Designing a nanobody against a CHAP domain-containing protein

These notes follow one nanobody through a series of small changes at its binding surface. The target is a CHAP domain-containing protein from the bacterium Denitrobaculum tricleocarpae, and the sequence used here may be only one domain of it. Structures and outcomes alike are computed predictions, and no measurement has confirmed the direction of any binding change. In each trial, substitutions go into the template, meaning the best design so far, and the result is compared with that template. It pays to stop after each substitution is described and guess the outcome.

Target sequence: MKPAIHTGKRSLQCVPYAREVSSIGIRGDAWTWWRSAKGRYARGHTPEVGAVLVLSKTKRLRYGHLAVVAEVLNDREVLVHQANWLNRGRIHRYTPVVDVSPNNDWSSVRVWYTPGQKYGKRAYKVSGFIYPDTLEAKR

Starting nanobody sequence: QVQLQESGGGLVQAGGSLRLSCAASGSTDDIFIMGWYRQAPGKQRELVAVITDEGTSYADSVKGRFTISRDNAKNTVYLQMDSLRPEDTAVYYCNARGGASGGDDYWGQGTQVTVSS

This is the structural model for those sequences.
């Protein structure tokens, strides 16, 4: 079954877009959000709607990447909203991401490659998820 | 679109070994997560082992006794089960997850493993 990915009209980098569509007001390069969230936002390794997925800095992903969880489909798949994922700044909403870690701990993911209409071949290392202020929402 | 065929189950005495095979056919180019589950009578299905390009994982109850492996050329995954115990008695199911977003898992029909004391 093919996903219903929506393409936005604007071009943005992943960081300003993630800040725009989430409740998380962190600034700086994508990979730094993980450490910058410590003490400010809850962090974890399980996806939740509204959380920011942080892809780690690596040789192939020099600044990391950010995507905002829009929907949790099952224990290994989510849909995300993101900008600038291999698409020269385009905004893609509802892009599939799959957890390919053996332990299902969301430490390694593949991201849907829209031109090929399948998950991309490369796995990306995950720092984790930054949660909006859900602890305050529980009060 | 993907078919999974298990084989290698049977009756074995405690302490014995079995090797299960799971051959995948059909549209297998997008299969990148495969594993084994089992279901004993009156229990819920439980994960036994997983293999991906990123490595392997095992349930605690089988670590050190079971080994998952694969032959990528044949699209076949194996479960080597050593030091079998009566508690390992179950129907063993092969599972695969493909590259289709939001799609269901693929499951084999299952193969019975019975370990006698």
């Amino acid at each position: 079954m093919k996903p219903a990915i929506h393409t936005g009209k604007r071009s943005l980098q992943c960081v300003p877009y993630a800040r725009e569509v989430s409740s998380i007001g962190i600034r700086g390069d994508a990979w730094t959000w993980w450490r910058s969230a410590k003490g400010r936002y809850a962090r974890g390794h399980t996806p939740e709607v509204g959380a920011v997925l942080v892809l780690s800095k690596t040789k192939r992903l020099r600044y990391g990447h950010l995507a905002v969880v829009a929907e949790v489909l099952n224990d290994r798949e989510v849909l995300v909203h993101q900008a600038n994922w291999l698409n020269r700044g385009r905004i893609h909403r509802y892009t599939p991401v799959v957890d390919v870690s053996p332990n299902n701990d969301w430490s390694s993911v593949r991201v849907w490659y829209t031109p090929g209409q399948k998950y991309g071949k490369r796995a990306y290392k995950v720092s984790g998820f930054i949660y909006p202020d859900t602890l305050e929402a529980k009060r | 679109q993907v078919q999974l065929q298990e084989s290698g189950g049977g009756l074995v005495q405690a302490g014995g070994s079995l090797r299960l095979s799971c051959a995948a056919s059909g549209s297998t180019d997008d299969i990148f997560i495969m594993g084994w589950y089992r279901q004993a009578p009156g229990k819920q299905r439980e994960l036994v082992a997983v293999i991906t390009d990123e490595g392997t994982s095992y349930a605690d109850s089988v670590k050190g006794r079971f080994t998952i492996s694969r032959d990528n050329a044949k699209n076949t995954v194996y479960l080597q089960m050593d030091s079998l115990r009566p508690e390992d008695t179950a129907v063993y199911y092969c599972n695969a997850r493909g590259g289709a977003s939001g799609g269901d898992d693929y499951w084999g029909q299952g193969t019975q493993v019975t370990v006698s004391s």

In its modelled pose, the starting design uses all three of its binding loops. In CDR1, binder F32 rests on target V98, V100, R110 and Y119, while I33 lies against R76 and V100. In CDR2, T52 contacts V100 and its side chain hydrogen-bonds to that residue's backbone, D53 forms a salt bridge with R110, E54 sits against V100 and S108, and S57 meets P102 and N103, with a hydrogen bond to N103. In CDR3, R97 pairs with the acidic D75 although the like-charged R76 is close by, S101 touches P3, P96 and W112, and the backbone of G102 hydrogen-bonds to E77. The target thus offers a greasy, partly aromatic patch flanked by charged residues.

Trial 1 combines F32->L in CDR1 with G55->S in CDR2. F32 is the aromatic residue lying on V98, V100, R110 and Y119; G55 only brushes P102. Introduced into the template, the pair is predicted to produce a large loss in binding to the target. The model finds no placement it can trust, so there are no new contacts to read. Leucine is greasy but not aromatic, which may make it a poorer partner for this surface, though the serine could also be at fault. The template is unchanged.

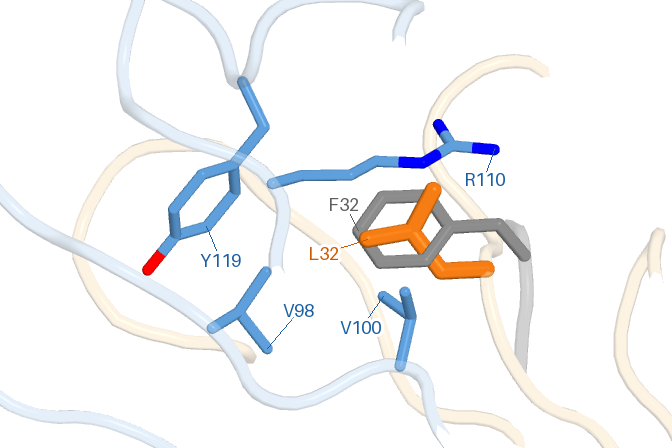
F32L laid onto the earlier design's pose, near target residues V98, V100, R110 and Y119, with the old side chain gray, the new one orange and the target's residues blue. Each close-up shows one of several predicted models, with close polar atoms joined by dashes; a bond that most other predictions lack is treated as absent in the text.

Trial 2 changes two CDR3 residues, R97->E and S101->G. R97 holds the salt bridge with D75, and S101 sits against P3, P96 and W112. When both are introduced into the template, predicted binding is weakened, and by a large margin. Again no reliable pose emerges. The likely reason is charge: glutamate brings a negative group towards the negative D75, where arginine brought a positive one. The starting design remains the template.

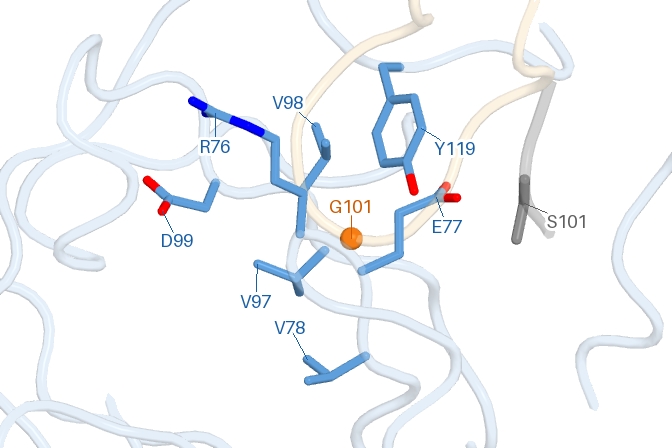
S101G laid onto the earlier design's pose, near target residues R76, E77, V78, V97, V98, D99 and Y119.

Trial 3 pairs G55->Y in CDR2 with R97->L in CDR3. The glycine makes only slight contact with P102, and the arginine is the partner of D75. The double variant is predicted to be a much weaker binder than the template. The interface cannot be modelled with confidence. Leucine carries no charge, so it cannot replace the salt bridge to D75, but the bulky tyrosine arrives at the same time and its share is unknown. Neither substitution is kept.

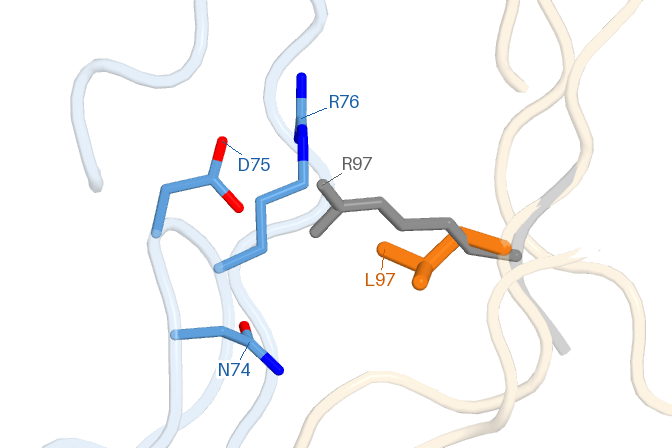
R97L laid onto the earlier design's pose, near target residues N74, D75 and R76.

Trial 4 makes G55->N in CDR2 and G102->T in CDR3. G55 grazes P102, while G102 uses its backbone to hydrogen-bond to E77. Engineered into the template, the two mutations are predicted to loosen binding severely, and the model offers no dependable pose. Threonine has a branched side chain where glycine has none, which may limit the backbone shapes available for the bond to E77. The template stands.

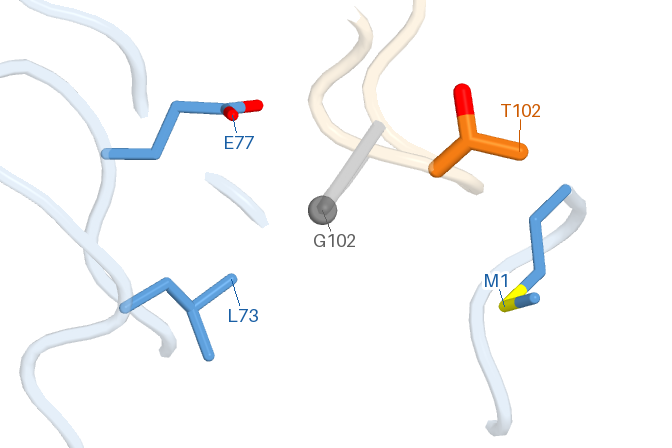
G102T laid onto the earlier design's pose, near target residues M1, L73 and E77.

Trial 5 alters two neighbours in CDR3, A100->L and S101->H. A100 lightly touches M1, E77 and W112, and S101 contacts P3, P96 and W112. Introduced into the template, the pair is predicted to produce a gain in binding to the target. In the new model L100 lies against W112, while H101 keeps only P3. A plausible reason is that leucine's larger greasy surface suits the tryptophan better than alanine's, but the histidine's part is not isolated. Both substitutions carry forward, and the template now has L100 and H101.

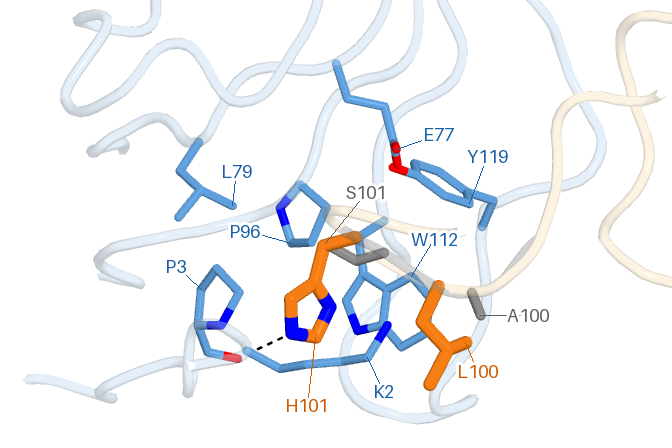
S101H and A100L, near target residues K2, P3, E77, L79, P96, W112 and Y119.

Trial 6 joins G55->Q in CDR2 to R97->N in CDR3. G55 still barely reaches P102. In the present template R97 does more than before: it bonds to N74, pairs with D75 and lies along R76. When the two changes are introduced, binding is predicted to be greatly weakened, with no settled pose. Asparagine is polar but neutral, so it cannot restore the charge pairing with D75. The template keeps G55 and R97.

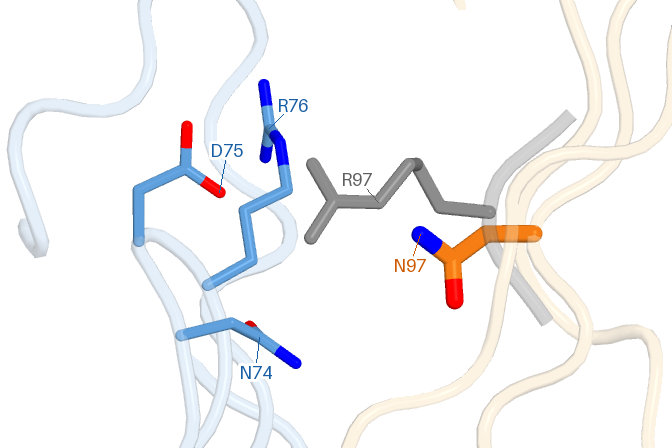
R97N, near target residues N74, D75 and R76.

Trial 7 returns to the CDR3 neighbours with L100->N and H101->Y. L100 rests on W112, and H101 touches P3. The double variant is predicted to be a stronger binder than the template. N100 now has only marginal contact with W112, but Y101 reaches P3, L79, P96, W112 and Y119, and its side chain hydrogen-bonds to the backbone of M1. Elsewhere, the D29 backbone bonds to K121 and D30 forms a salt bridge with it, while F32 lets go of R110. Tyrosine probably suits the site because it offers both an aromatic ring and a polar hydroxyl. N100 and Y101 both enter the template.

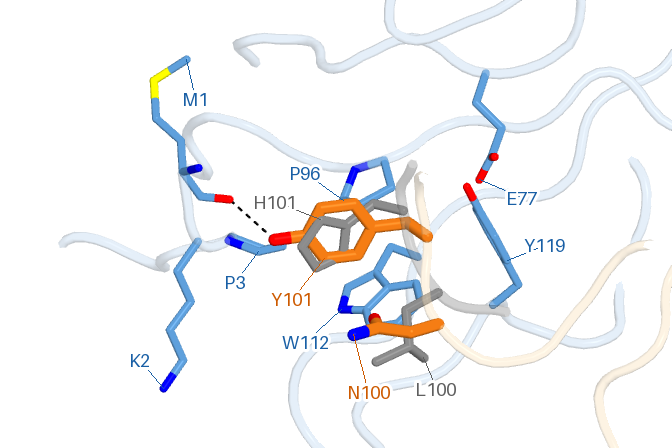
H101Y and L100N, near target residues M1, K2, P3, E77, P96, W112 and Y119.

Trial 8 tests G55->S in CDR2 with Y101->W in CDR3. G55 has its usual faint contact with P102, and Y101 covers the greasy patch and bonds to M1. Engineered into the template, the pair is predicted to loosen binding by a large amount. S55 still barely meets P102. W101 contacts K2, P3, L73, L79, P96 and W112, so it remains well buried, but it gives up M1 and Y119. V50 gains P102, while both K121 links and the T52 hydrogen bond to V100 disappear. Those lost polar links may explain the drop; which substitution causes it is unresolved. The template does not change.

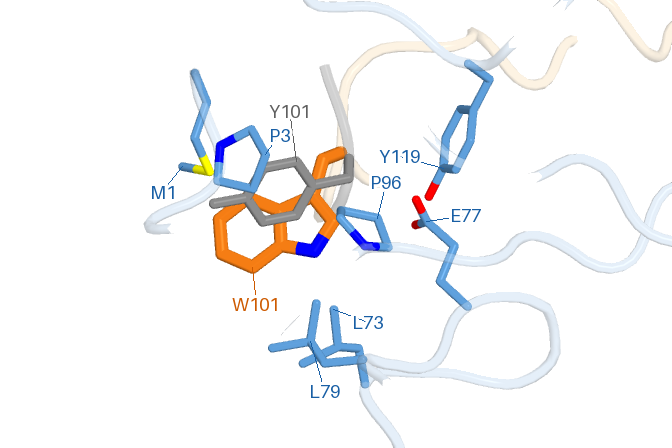
Y101W, near target residues M1, P3, L73, E77, L79, P96 and Y119.

Trial 9 places N100->D beside Y101->N in CDR3. N100 has little contact with W112, whereas Y101 carries the broad aromatic contact and the bond to M1. Introduced into the template, these substitutions are predicted to produce a large loss in binding to the target, and the pose becomes unreliable. Asparagine has no ring with which to cover a greasy patch, a probable reason, though the added charge at position 100 may contribute. Y101 and N100 stay.

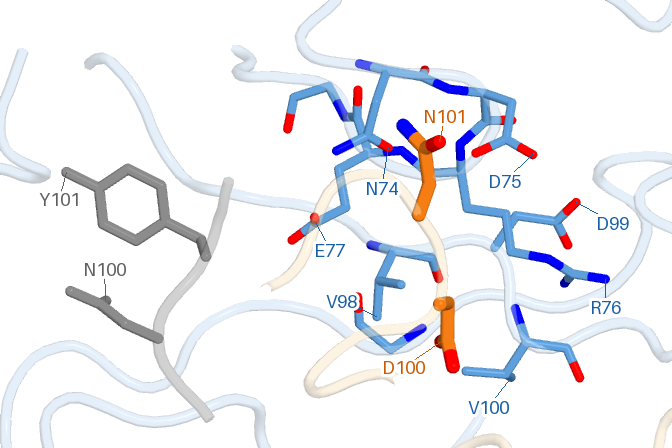
Y101N and N100D laid onto the earlier design's pose, near target residues N74, D75, R76, E77, V78, V98, D99, V100 and R110.

Trial 10 combines I33->F in CDR1 with Y101->V in CDR3. I33 lies against R76, and Y101 is as before. When the pair is introduced into the template, binding is predicted to be much weakened. F33 still meets R76, and V101 still touches P3, P96, W112 and Y119, but it loses L79 and the bond to M1. The K121 links vanish, and T52 shifts from V100 to P102. Valine is greasy but small and has no hydroxyl, so it can replace only part of what tyrosine does. The template is retained.

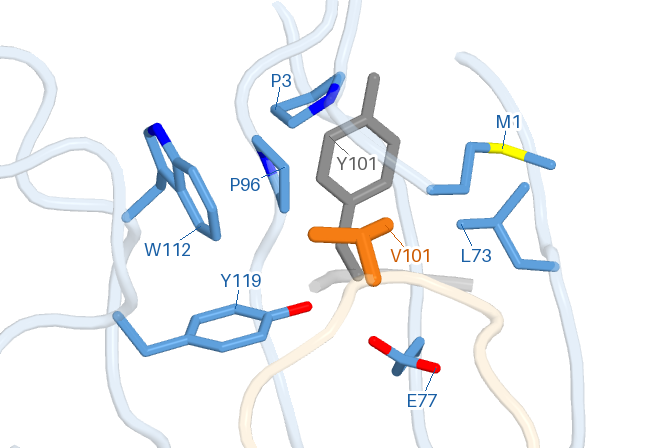
Y101V, near target residues M1, P3, L73, E77, P96, W112 and Y119.

Trial 11 makes Y101->S and D104->E, both in CDR3. Y101 is the central contact residue; D104 has no lasting contact with the target. The double variant is predicted to be a far weaker binder than the template. S101 reaches only P96, E104 touches nothing steadily, and the D30 salt bridge with K121 is gone. Serine keeps a hydroxyl but has no ring, which suggests that polarity alone is not enough here. Neither change is adopted.

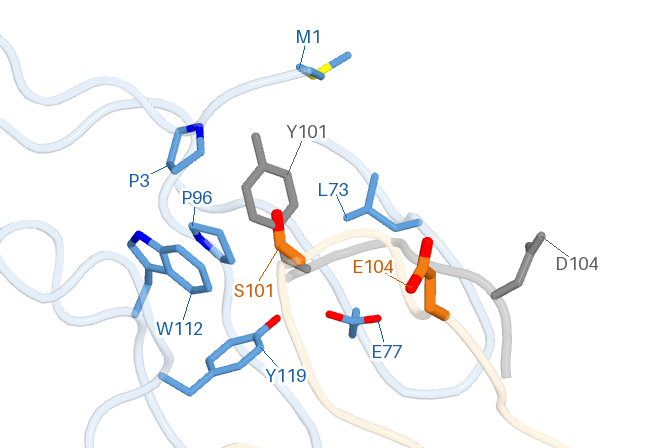
Y101S and D104E, near target residues M1, P3, L73, E77, P96, W112 and Y119.

Trial 12 sets S57->D in CDR2 alongside Y101->G in CDR3. S57 contacts P102 and N103 and hydrogen-bonds to N103, and Y101 fills the greasy patch. Engineered into the template, the mutations are predicted to loosen binding greatly, and no trustworthy pose results. Glycine has no side chain to offer the patch, the simplest explanation, although the aspartate is untested on its own here. The template holds.

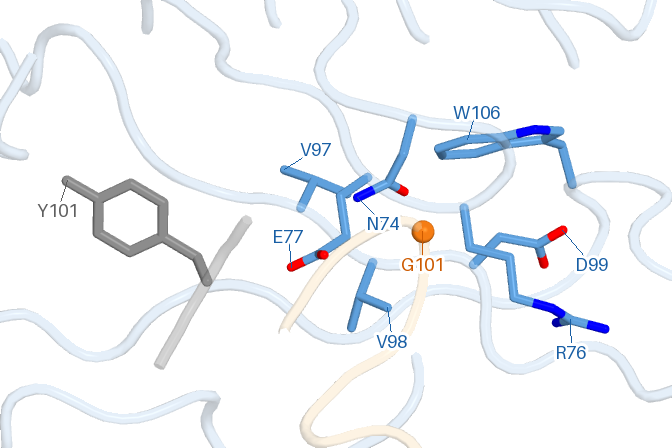
Y101G laid onto the earlier design's pose, near target residues R76, N74, E77, V97, V98, D99 and W106.

Trial 13 again uses S57->D, now with G98->L in CDR3. S57 has the contacts just described, and G98 has no steady contact with the target. Introduced into the template, the pair is predicted to produce a large loss in binding. D57 still rests on P102 and N103 but without the hydrogen bond, and L98 touches nothing lasting. V50 gains P102, Y101 loses Y119, and both K121 links are lost. Leucine in place of a flexible glycine may disturb the loop that carries Y101, but the contacts do not separate the two causes. S57 and G98 remain.

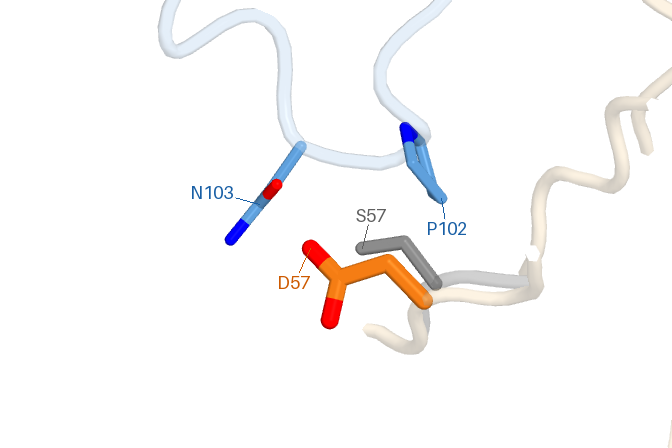
S57D, near target residues P102 and N103.

Trial 14 makes S57->Y in CDR2 and Y101->W in CDR3. S57 meets P102 and bonds to N103, and Y101 covers the patch and bonds to M1. When both enter the template, predicted binding is left essentially unchanged. Y57 keeps P102 and N103 without the hydrogen bond, while W101 contacts P3, L73, L79, P96, W112 and Y119 without the bond to M1. V50 gains P102, and the K121 links survive. The broad aromatic contact may offset the lost hydrogen bonds. With no gain predicted, the template keeps S57 and Y101.

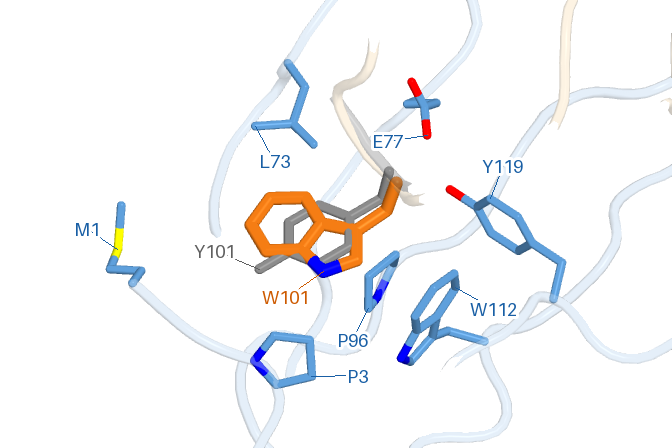
Y101W, near target residues M1, P3, L73, E77, P96, W112 and Y119.

Trial 15 combines I33->Q in CDR1 with S57->I in CDR2. I33 lies against R76, and S57 holds P102 and N103. The double variant is predicted to be a much weaker binder than the template, and its pose is not dependable. Isoleucine cannot hydrogen-bond to N103 through its side chain, which may matter, but the change at I33 could be equally responsible. Both original residues are kept.

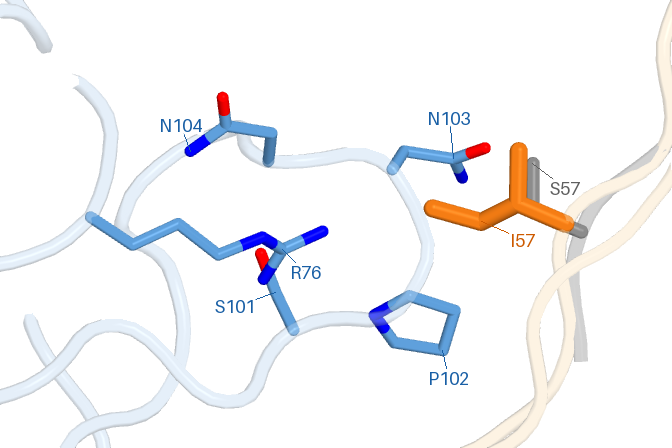
S57I laid onto the earlier design's pose, near target residues R76, S101, P102, N103 and N104.

Trial 16 tests F32->Y in CDR1 with G55->A in CDR2. F32 rests on V98, V100 and Y119, and G55 just reaches P102. Engineered into the template, the pair is predicted to loosen binding, plainly but less drastically than many of the changes above. Y32 keeps all three partners, and A55 now sits firmly against P102, as does V50. However, T52 loses V100 altogether and D30 loses K121. The new contacts with P102 may come at the expense of those links. The template is not altered.

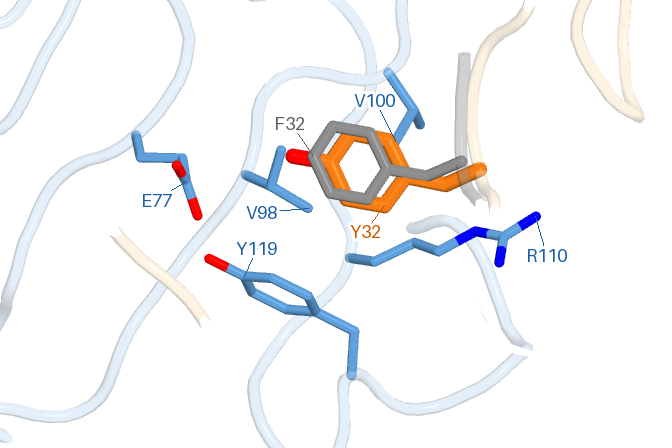
F32Y, near target residues E77, V98, V100, R110 and Y119.

Trial 17 pairs D30->Y in CDR1 with R97->N in CDR3. D30 forms the salt bridge with K121, and R97 pairs with D75 while also contacting N74 and R76. Introduced into the template, the two are predicted to produce a large loss in binding, with no reliable pose. Both replacements are neutral, so two charge pairings are removed at once, a likely reason. D30 and R97 stay in place.

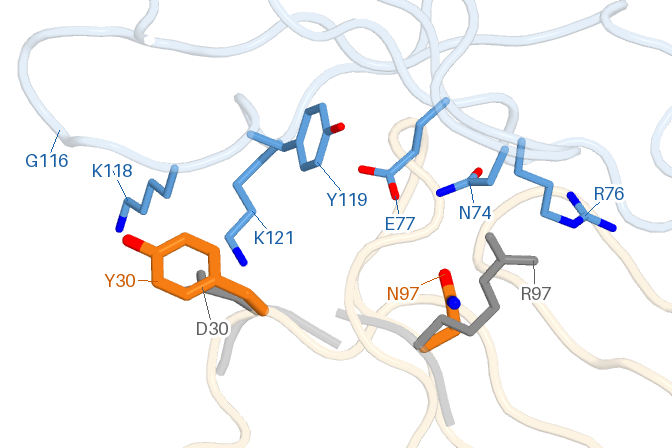
R97N and D30Y laid onto the earlier design's pose, near target residues N74, R76, E77, G116, K118, Y119 and K121.

Trial 18 makes D29->T in CDR1 and S57->E in CDR2. The D29 backbone bonds to K121, and S57 meets P102 and N103 with a hydrogen bond to N103. When these enter the template, binding is predicted to be weakened, a plain loss rather than a severe one. T29 has no steady contact, E57 keeps P102 and N103 but not the hydrogen bond, V50 gains P102, and D30 loses its salt bridge with K121. The weaker hold on K121 probably contributes, though E57 may too. The template is unchanged.

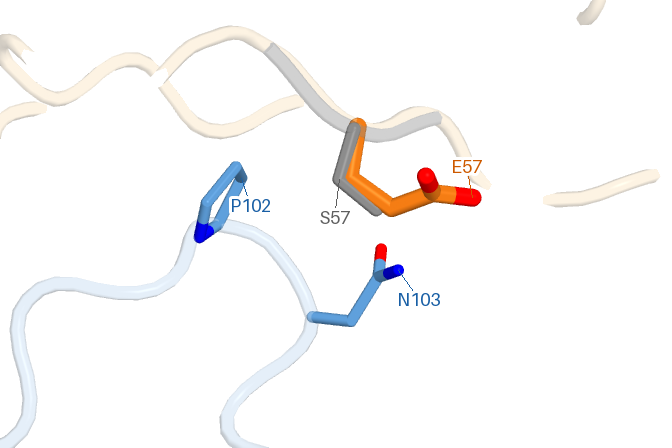
S57E, near target residues P102 and N103.

The best design overall is therefore the one from trial 7, which differs from the start by A100->N and S101->Y and is predicted to bind better than it.

Final nanobody sequence: QVQLQESGGGLVQAGGSLRLSCAASGSTDDIFIMGWYRQAPGKQRELVAVITDEGTSYADSVKGRFTISRDNAKNTVYLQMDSLRPEDTAVYYCNARGGNYGGDDYWGQGTQVTVSS

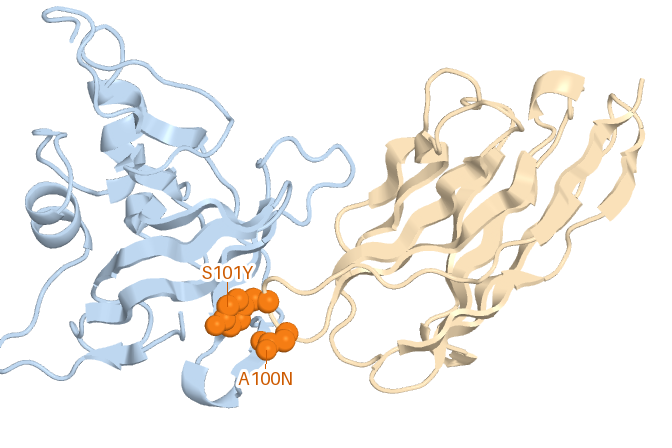
The whole final complex, with the target pale blue, the binder pale orange and the side chains that differ from the start shown as orange spheres.

What does this target want from a binder? The predictions favor a broad aromatic side chain at position 101, facing P3, L79, P96, W112 and Y119. Tyrosine is the best choice seen, and tryptophan holds level in one pairing but not in another. Asparagine, valine, serine and glycine all appear in variants with large predicted losses. Position 100 matters less clearly, since its changes always come with one at 101.

Position 97 appears to need arginine's positive charge opposite D75: glutamate, leucine and asparagine each accompany a large loss. D29 and D30 are worth keeping for their links to K121. Wherever a model of a later variant shows the D30 salt bridge lost, predicted binding falls, although that is an association and not proof of cause. An aromatic residue at 32 and isoleucine at 33 are the safer choices, on thinner evidence.

At position 57, small, polar serine serves well and tyrosine is tolerated in one pairing, while aspartate, glutamate and isoleucine occur only in weaker variants. Glycine is best left alone at 55 and 102, since every replacement tried there comes with a predicted loss. Because all these substitutions were made in pairs, each lesson about a single position remains an inference, and single changes would be the natural way to test it.